# A nanobody against a Magnetospirillum DUF736 protein

The target is a DUF736 domain-containing protein from an unclassified Magnetospirillum, and the sequence here may be a single domain of it. The binder is a 113-residue nanobody. Every structure and binding effect below is computed, and none has been measured.

Target sequence: MANLGNLTQVAERGGLPVLRGLLVSMVLETDIAIDPSGELSRKDSPIFRVRLKTPSGRPFDAGTAYRNEIKTGENAGGFMWSIRIAKQPGIPDGMDLVAWPDGEGWYLAMGGNSAPASRPASAPADDVDGDAIPF

Starting nanobody: QVQLQESGGGLVQAGGSLRLSCAASGNFSSIRVIGWYRQAPGKEREFVAAIFKSGSAPYADSVKGRFTISRDNAKNTVYLQMNSLKPEDTAVYYCASGGLKYWGQGTQVTVSS

Backbone model:
């Protein structure tokens, strides 16, 4: 499985991790940020927003992510990430990524099915932080 | 276990430069990512930059283009080169391992106007 970059936790917001890293391939290299959205899925899982940067360095909302507990194998009890980059110019089919444990962080790889890139639910939780961690 | 120790802090005038060092003792070759963080008085600790074993290095937007993180595996050391320093860069700077598990004691950087 090709390594498409790395992620590490750089902060915590409301008990949830904030991740930063680089998404790297032969054709692109860009900052990637995963932050709590303050929203929950219909299954009450926290939804994370995914931001990338344009070639000029401007952040933009690029998709969604979910954290999933690994149930079996050598990484059991740890977490992996399902990441969906939404359709956009240059990525007409969108992009499914996964982040697997790599020491204290994660490495990025191409994934199969991923979490929906839909908007968070309209009714935010009472404990939603109003401040975003700078990206 | 890994122990981290920062050095290189000090007083510098705005526009100046400093280089911070984060020396690791213990099993440095197993460390996959080391990051720099800073905390100004009365503020939350914030991310500055990290360097992965692969050489990839994300930066906070506030320091991008001015700060450069690097690692020297022969010396078990990670560096933060800080150029074009501003008074708002004044803080205690910490290095930390991935997952925010192991932290150094911090080094003071003060940028006078």
């Amino acid at each position: 499985m090709a390594n498409l970059g790395n992620l590490t936790q750089v902060a915590e917001r409301g008990g949830l991790p904030v991740l930063r890293g680089l998404l790297v391939s032969m054709v692109l290299e860009t900052d990637i940020a995963i932050d709590p959205s303050g929203e929950l899925s219909r299954k009450d899982s926290p939804i994370f927003r995914v931001r990338l940067k344009t070639p000029s360095g401007r952040p933009f909302d690029a998709g969604t992510a979910y954290r999933n507990e690994i149930k079996t194998g050598e990484n059991a009890g740890g977490f992996m990430w399902s990441i969906r980059i939404a359709k956009q110019p240059g990525i007409p089919d969108g992009m499914d990524l996964v982040a697997w444990p790599d020491g204290e962080g994660w490495y990025l790889a191409m994934g199969g099915n991923s979490a929906p890139a839909s908007r968070p639910a309209s009714a935010p939780a009472d404990d939603v932080d109003g401040d975003a961690i700078p990206f | 276990q890994v122990q981290l120790q920062e050095s290189g802090g000090g007083l510098v005038q705005a526009g100046g430069s400093l280089r911070l060092s984060c020396a690791a003792s213990g099993n440095f070759s197993s460390i996959r990512v080391i990051g720099w963080y800073r905390q100004a008085p009365g503020k939350e600790r914030e991310f500055v930059a990290a360097i992965f074993k692969s050489g990839s290095a994300p930066y906070a937007d506030s320091v991008k283009g001015r700060f450069t993180i690097s690692r020297d595996n022969a010396k078990n050391t990670v560096y933060l080169q800080m150029n074009s320093l501003k008074p708002e860069d004044t803080a205690v700077y910490y290095c930390a391992s991935g997952g925010l598990k192991y932290w150094g004691q911090g080094t003071q950087v003060t940028v006078s106007s």

The site is mostly β-strand: target residues N6–A11 and R20–L22, with D31 and K53, and the D102–E104 segment where a strand runs into a loop. Nanobody positions are numbered sequentially, without an antibody numbering scheme.

In the starting model, the binder's F52 and V33 lie along the N6–T8 stretch, while its Y37, F47 and L100 gather around target V10. Binder R32, D61 and K64 form salt bridges with target D102, K53 and D31, respectively. Each design is compared with the parent sequence, meaning the best one so far.

## CDR1 and CDR2 at the D102 turn and the strands

Design 1 is R32Y/P58I. In CDR1, R32 rests against target D102 and pairs with its charge, and in CDR2, P58 touches target G21. The predicted binding call is much improved relative to the starting sequence.

Y32 gives up the salt bridge but hydrogen-bonds to target N6 and the W106 backbone, and lies against N6, D102, G103 and G105. I58 spreads across target R20, G21 and L22. Elsewhere, binder F47 loses R20, S56 loses L22, and D61 comes near the like-charged target D31. Broader coverage of the two patches may outweigh these costs, though neither swap can be credited alone. Both carry forward.

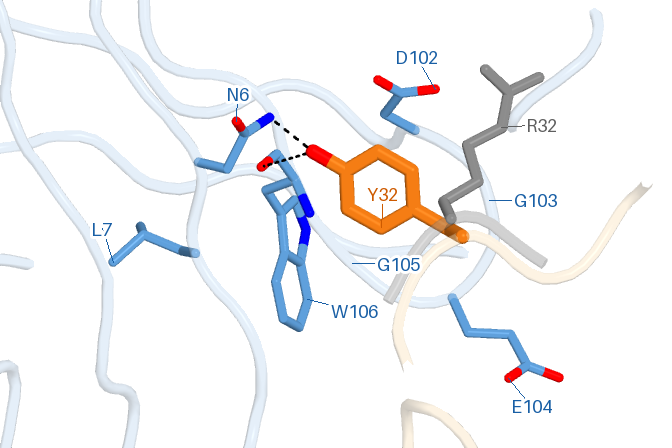
R32Y near target N6, D102 and G103–W106, with the old side chain in gray, the new one in orange and target residues in blue. The close-ups each come from a single predicted structure, whose polar contacts are dashed; the text follows the consensus of the predictions, so the two can differ.

Design 2 is Y32H, replacing the tyrosine that reaches from target N6 to W106. Against the target, this binder is predicted to be an improvement on its parent. H32 hydrogen-bonds to D102 and sits against D102 and G103, letting the other contacts go. A compact polar group that engages the aspartate directly seems to suit this turn better than the longer ring. The parent sequence now carries H32 and I58.

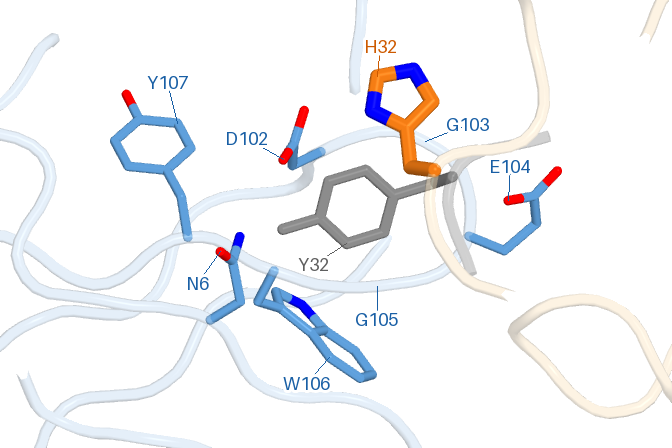
Y32H with target N6 and D102–Y107.

Design 3 is V33Y, at a CDR1 valine that rests on target T8. The variant is annotated as strongly affinity-lowering in the prediction. Y33 still touches T8 and finds no further partner. The contacts do not explain so large a loss, although the ring may be too bulky for the space. V33 stays.

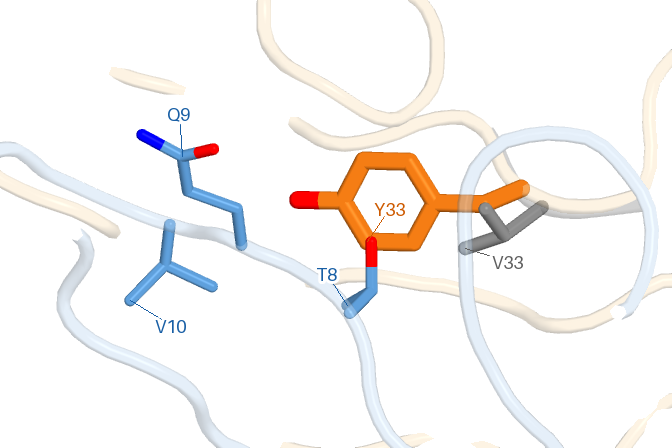
V33Y with target T8, Q9 and V10.

Design 4 is H32N, at the histidine bonded to target D102. The model suggests that it leaves the binder holding the target about as tightly. N32 hydrogen-bonds to the side chain and backbone of D102, keeps the G103 contact, and bonds to E104 through its own backbone. An amide can apparently do the imidazole's job, but with no clear gain the parent keeps H32.

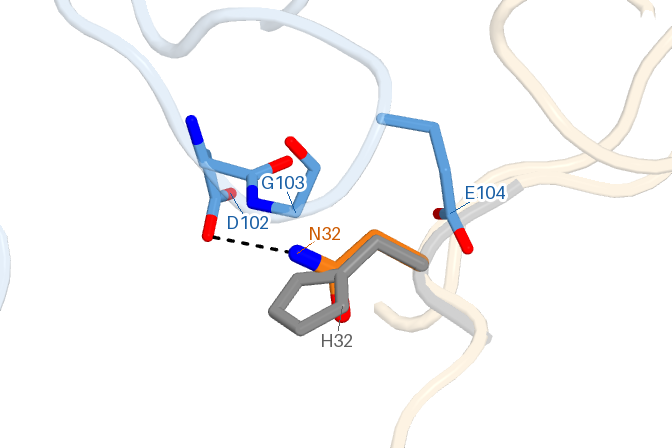
H32N with target D102, G103 and E104.

Design 5 is H32R/I58W, changing both the histidine at target D102 and the isoleucine over R20–L22. Predicted binding is greatly weakened relative to the parent sequence. The model cannot place the binder reliably, so no new contacts can be read. Arginine was compatible with the starting pose, which casts some suspicion on the bulky tryptophan, but the two effects are not separated. Neither swap is kept.

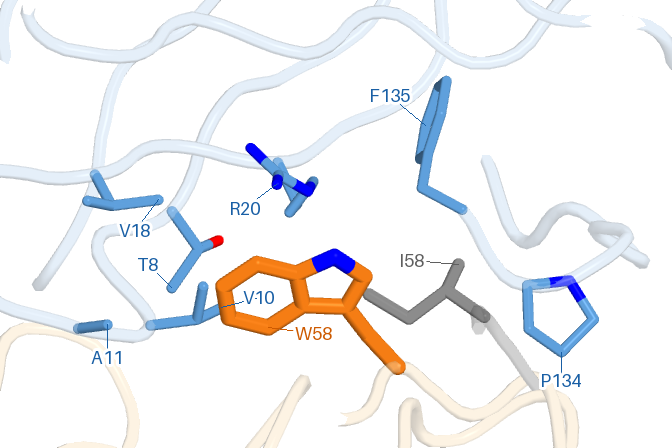
I58W as drawn with target T8, V10, A11, V18, R20, P134 and F135.

Design 6 is H32S, again at the histidine touching target D102 and G103. The computed result is essentially no change from the parent. S32 loses the close fit against those residues but hydrogen-bonds to the D102 backbone and to both the backbone and side chain of E104. With histidine, asparagine and serine comparable, hydrogen bonding to this turn from a modest-sized side chain appears to matter more than a ring. H32 remains.

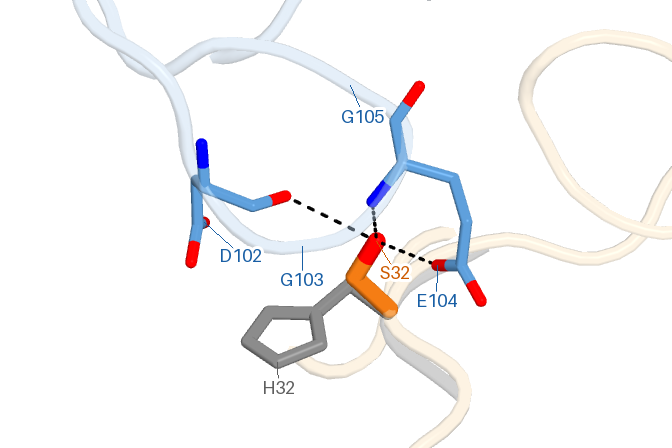
H32S with target D102–G105.

## CDR2 along the N6–T8 strand

Design 7 is F52Y. The binder's phenylalanine lies across target N6, L7 and T8. This variant is predicted to be affinity-lowering. Y52 stays against N6 and T8 and hydrogen-bonds to the backbone of L7 and T8, but no longer nestles against L7. The new bonds may not repay the cost of taking a hydroxyl out of water and disturbing the ring's fit. F52 is retained.

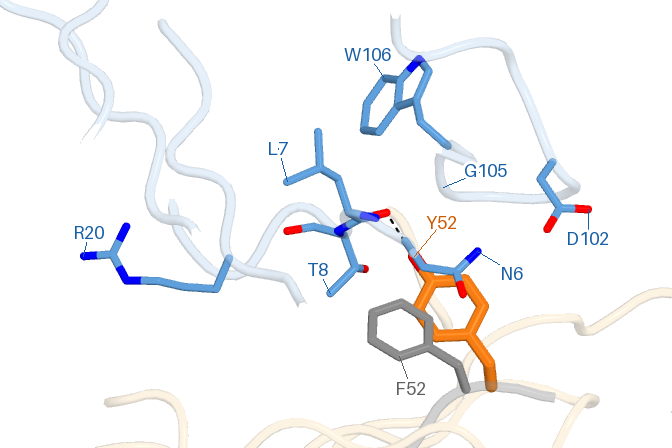
F52Y with target N6–T8, R20, D102, G105 and W106.

Design 8 is F52H, at the same ring over target N6–T8. It is expected to leave the binder gripping the target far less tightly. No dependable pose emerges, so the reason can only be inferred: histidine is smaller and more polar, and probably covers the strand poorly. Both replacements point to a preference for a nonpolar ring, and the parent keeps its phenylalanine.

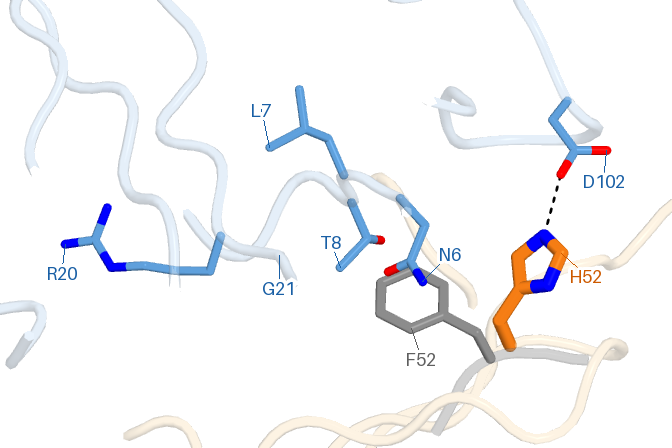
F52H as drawn with target N6–T8, R20, G21 and D102.

Design 9 is S54R. Binder S54 hydrogen-bonds to target N6 in the starting model but only grazes it in the parent sequence. The predicted binding call is roughly unchanged. R54 reaches target D102 and forms a salt bridge. Such a pair may gain little if it is exposed to water and restrains a long, flexible side chain. The swap is not adopted.

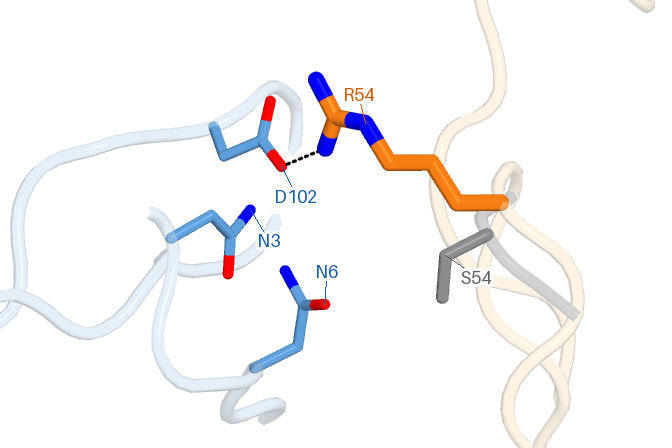
S54R with target N3, N6 and D102.

## CDR3 and CDR1 beside T8–A11

Design 10 is V33I/L100Y. Binder V33 touches target T8, and L100 in CDR3 leans on V10 and A11. The pair is predicted to be a large regression from the parent sequence. I33 keeps T8 and adds E104, while Y100 keeps V10 and A11 and adds Q9. The wider contact does not account for the loss. Either larger side chain could strain a snug fit, and the blame cannot be assigned to one. Both are dropped.

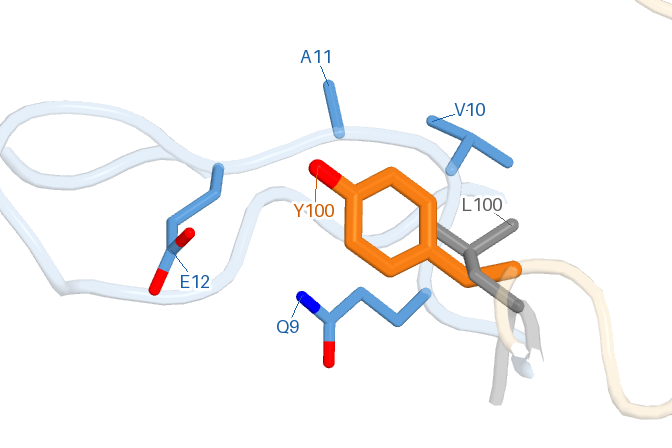
L100Y with target Q9–E12.

Design 11 is G98Y/G99Y, at two CDR3 glycines that only brush target T8 and E104. The modelled annotation is sharply affinity-lowering. Y98 makes just a glancing contact with E104. Y99 lies against Q9, E104 and W106 and hydrogen-bonds to the E104 backbone, and binder V33 gains contact and a backbone hydrogen bond with E104.

Here too the added contacts do not explain the outcome. Glycine permits backbone angles that other residues resist, so this short loop may need one or both glycines to hold its shape. They stay in the parent.

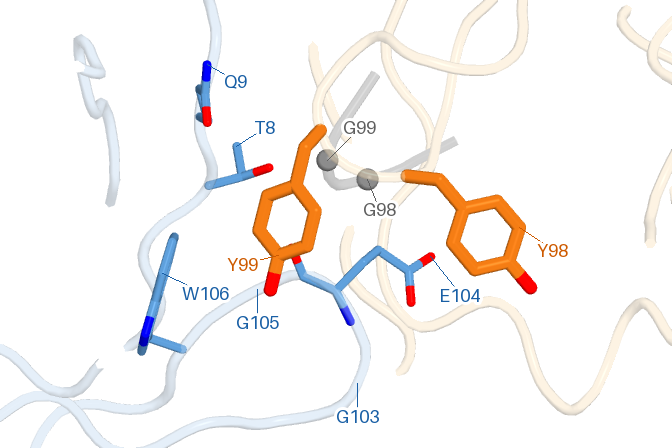
G98Y/G99Y with target T8, Q9 and G103–W106.

## The loops facing L22, N6, E104 and V10

Design 12 is A57T, at a CDR2 alanine that scarcely reaches target L22. By prediction, it leaves the binder attached about as tightly as before. T57 is just as marginal to L22, although nearby S54 regains its hydrogen bond to target N6. The position seems too peripheral for a small addition to matter, and A57 is kept.

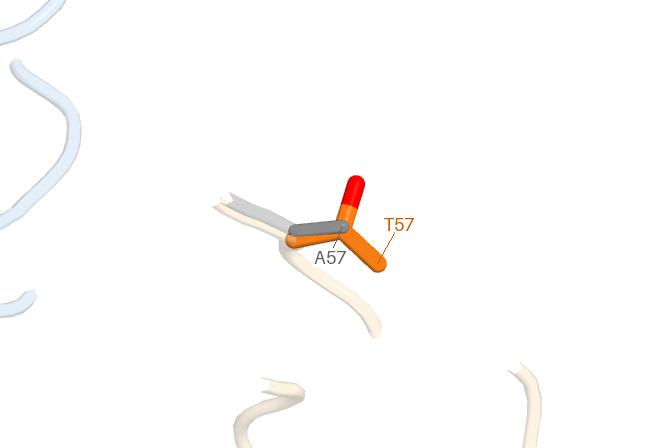
A57T, with no target residue close enough to be drawn.

Design 13 is S54T, at the serine that skims target N6. The computed binding call is about level with the parent sequence. T54 also makes little contact with N6, so its extra methyl group presumably finds nothing to cover or collide with. S54 stays.

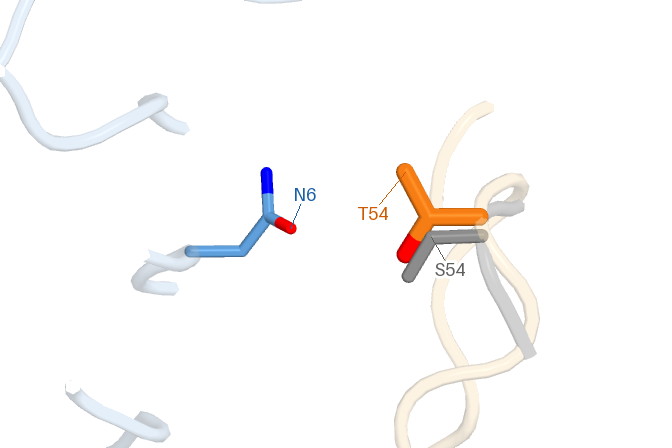
S54T with target N6.

Design 14 is I31T/L100S. In CDR1, I31 only just meets target E104, while L100 covers V10 and A11. The prediction for this binder is a steep regression from the parent. T31 remains marginal to E104, and S100 has no steady contact with the target. Uncovering the nonpolar V10–A11 patch is a plausible cause, but I31T could also unsettle CDR1, and neither swap is tested alone. Neither carries forward.

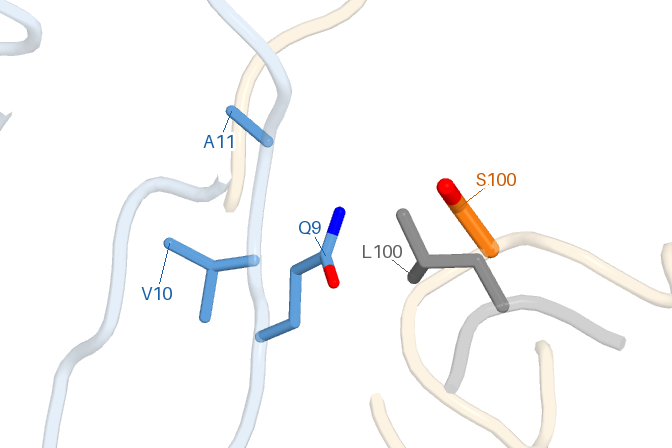
L100S with target Q9, V10 and A11.

Design 15 is S54N, once more at the serine beside target N6. The variant is predicted to be roughly affinity-preserving. N54 hydrogen-bonds to N6, but probably just trades a bond with water for one with the target. The parent keeps S54.

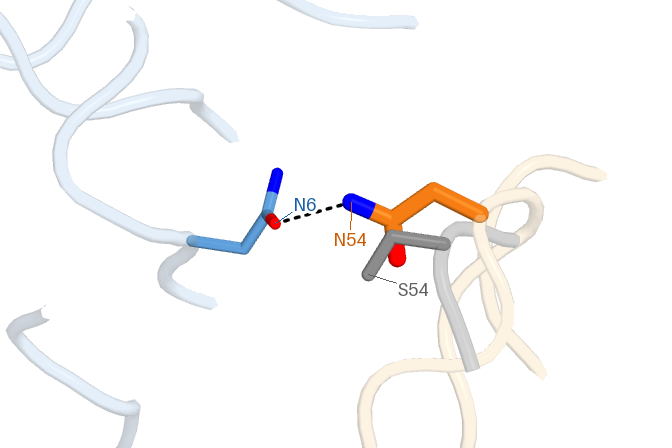
S54N with target N6.

## The complete interface

The best design overall is design 2, which differs from the start by R32H/P58I. It is predicted to bind far better than the starting nanobody, and its interface is modelled with confidence.

Final nanobody: QVQLQESGGGLVQAGGSLRLSCAASGNFSSIHVIGWYRQAPGKEREFVAAIFKSGSAIYADSVKGRFTISRDNAKNTVYLQMNSLKPEDTAVYYCASGGLKYWGQGTQVTVSS

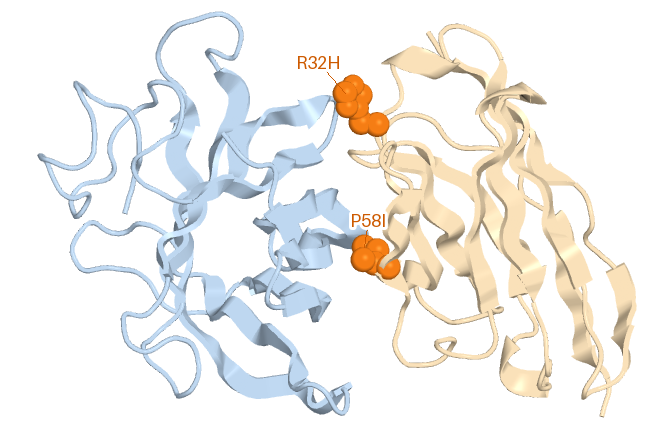
The whole final complex, with the target in pale blue, the binder in pale orange and the side chains that differ from the start as orange spheres.

## What the predictions favor

At the target's D102–E104 turn, the predictions favor a compact hydrogen-bonding residue at binder position 32. Histidine, asparagine and serine are comparable, and histidine outperforms tyrosine.

Along the strands, they favor closely fitting nonpolar side chains: F52 over target N6–T8, V33 on T8, I58 across R20–L22 and L100 on V10–A11. The evidence is most direct for positions 52 and 33, since 58 and 100 change only in paired swaps. Binder Y37 and F47 on target V10, and the D61–K53 and K64–D31 salt bridges, complete the interface but are never varied.

Binder position 54 tolerates serine, threonine, asparagine or arginine, and position 57 accepts threonine, all without clear predicted gain. The swaps to avoid are a polar ring at 52, tyrosine at 33, and the combinations H32R/I58W, V33I/L100Y, G98Y/G99Y and I31T/L100S. On this surface, an extra hydrogen bond, salt bridge or bulky contact does not by itself mean tighter predicted binding.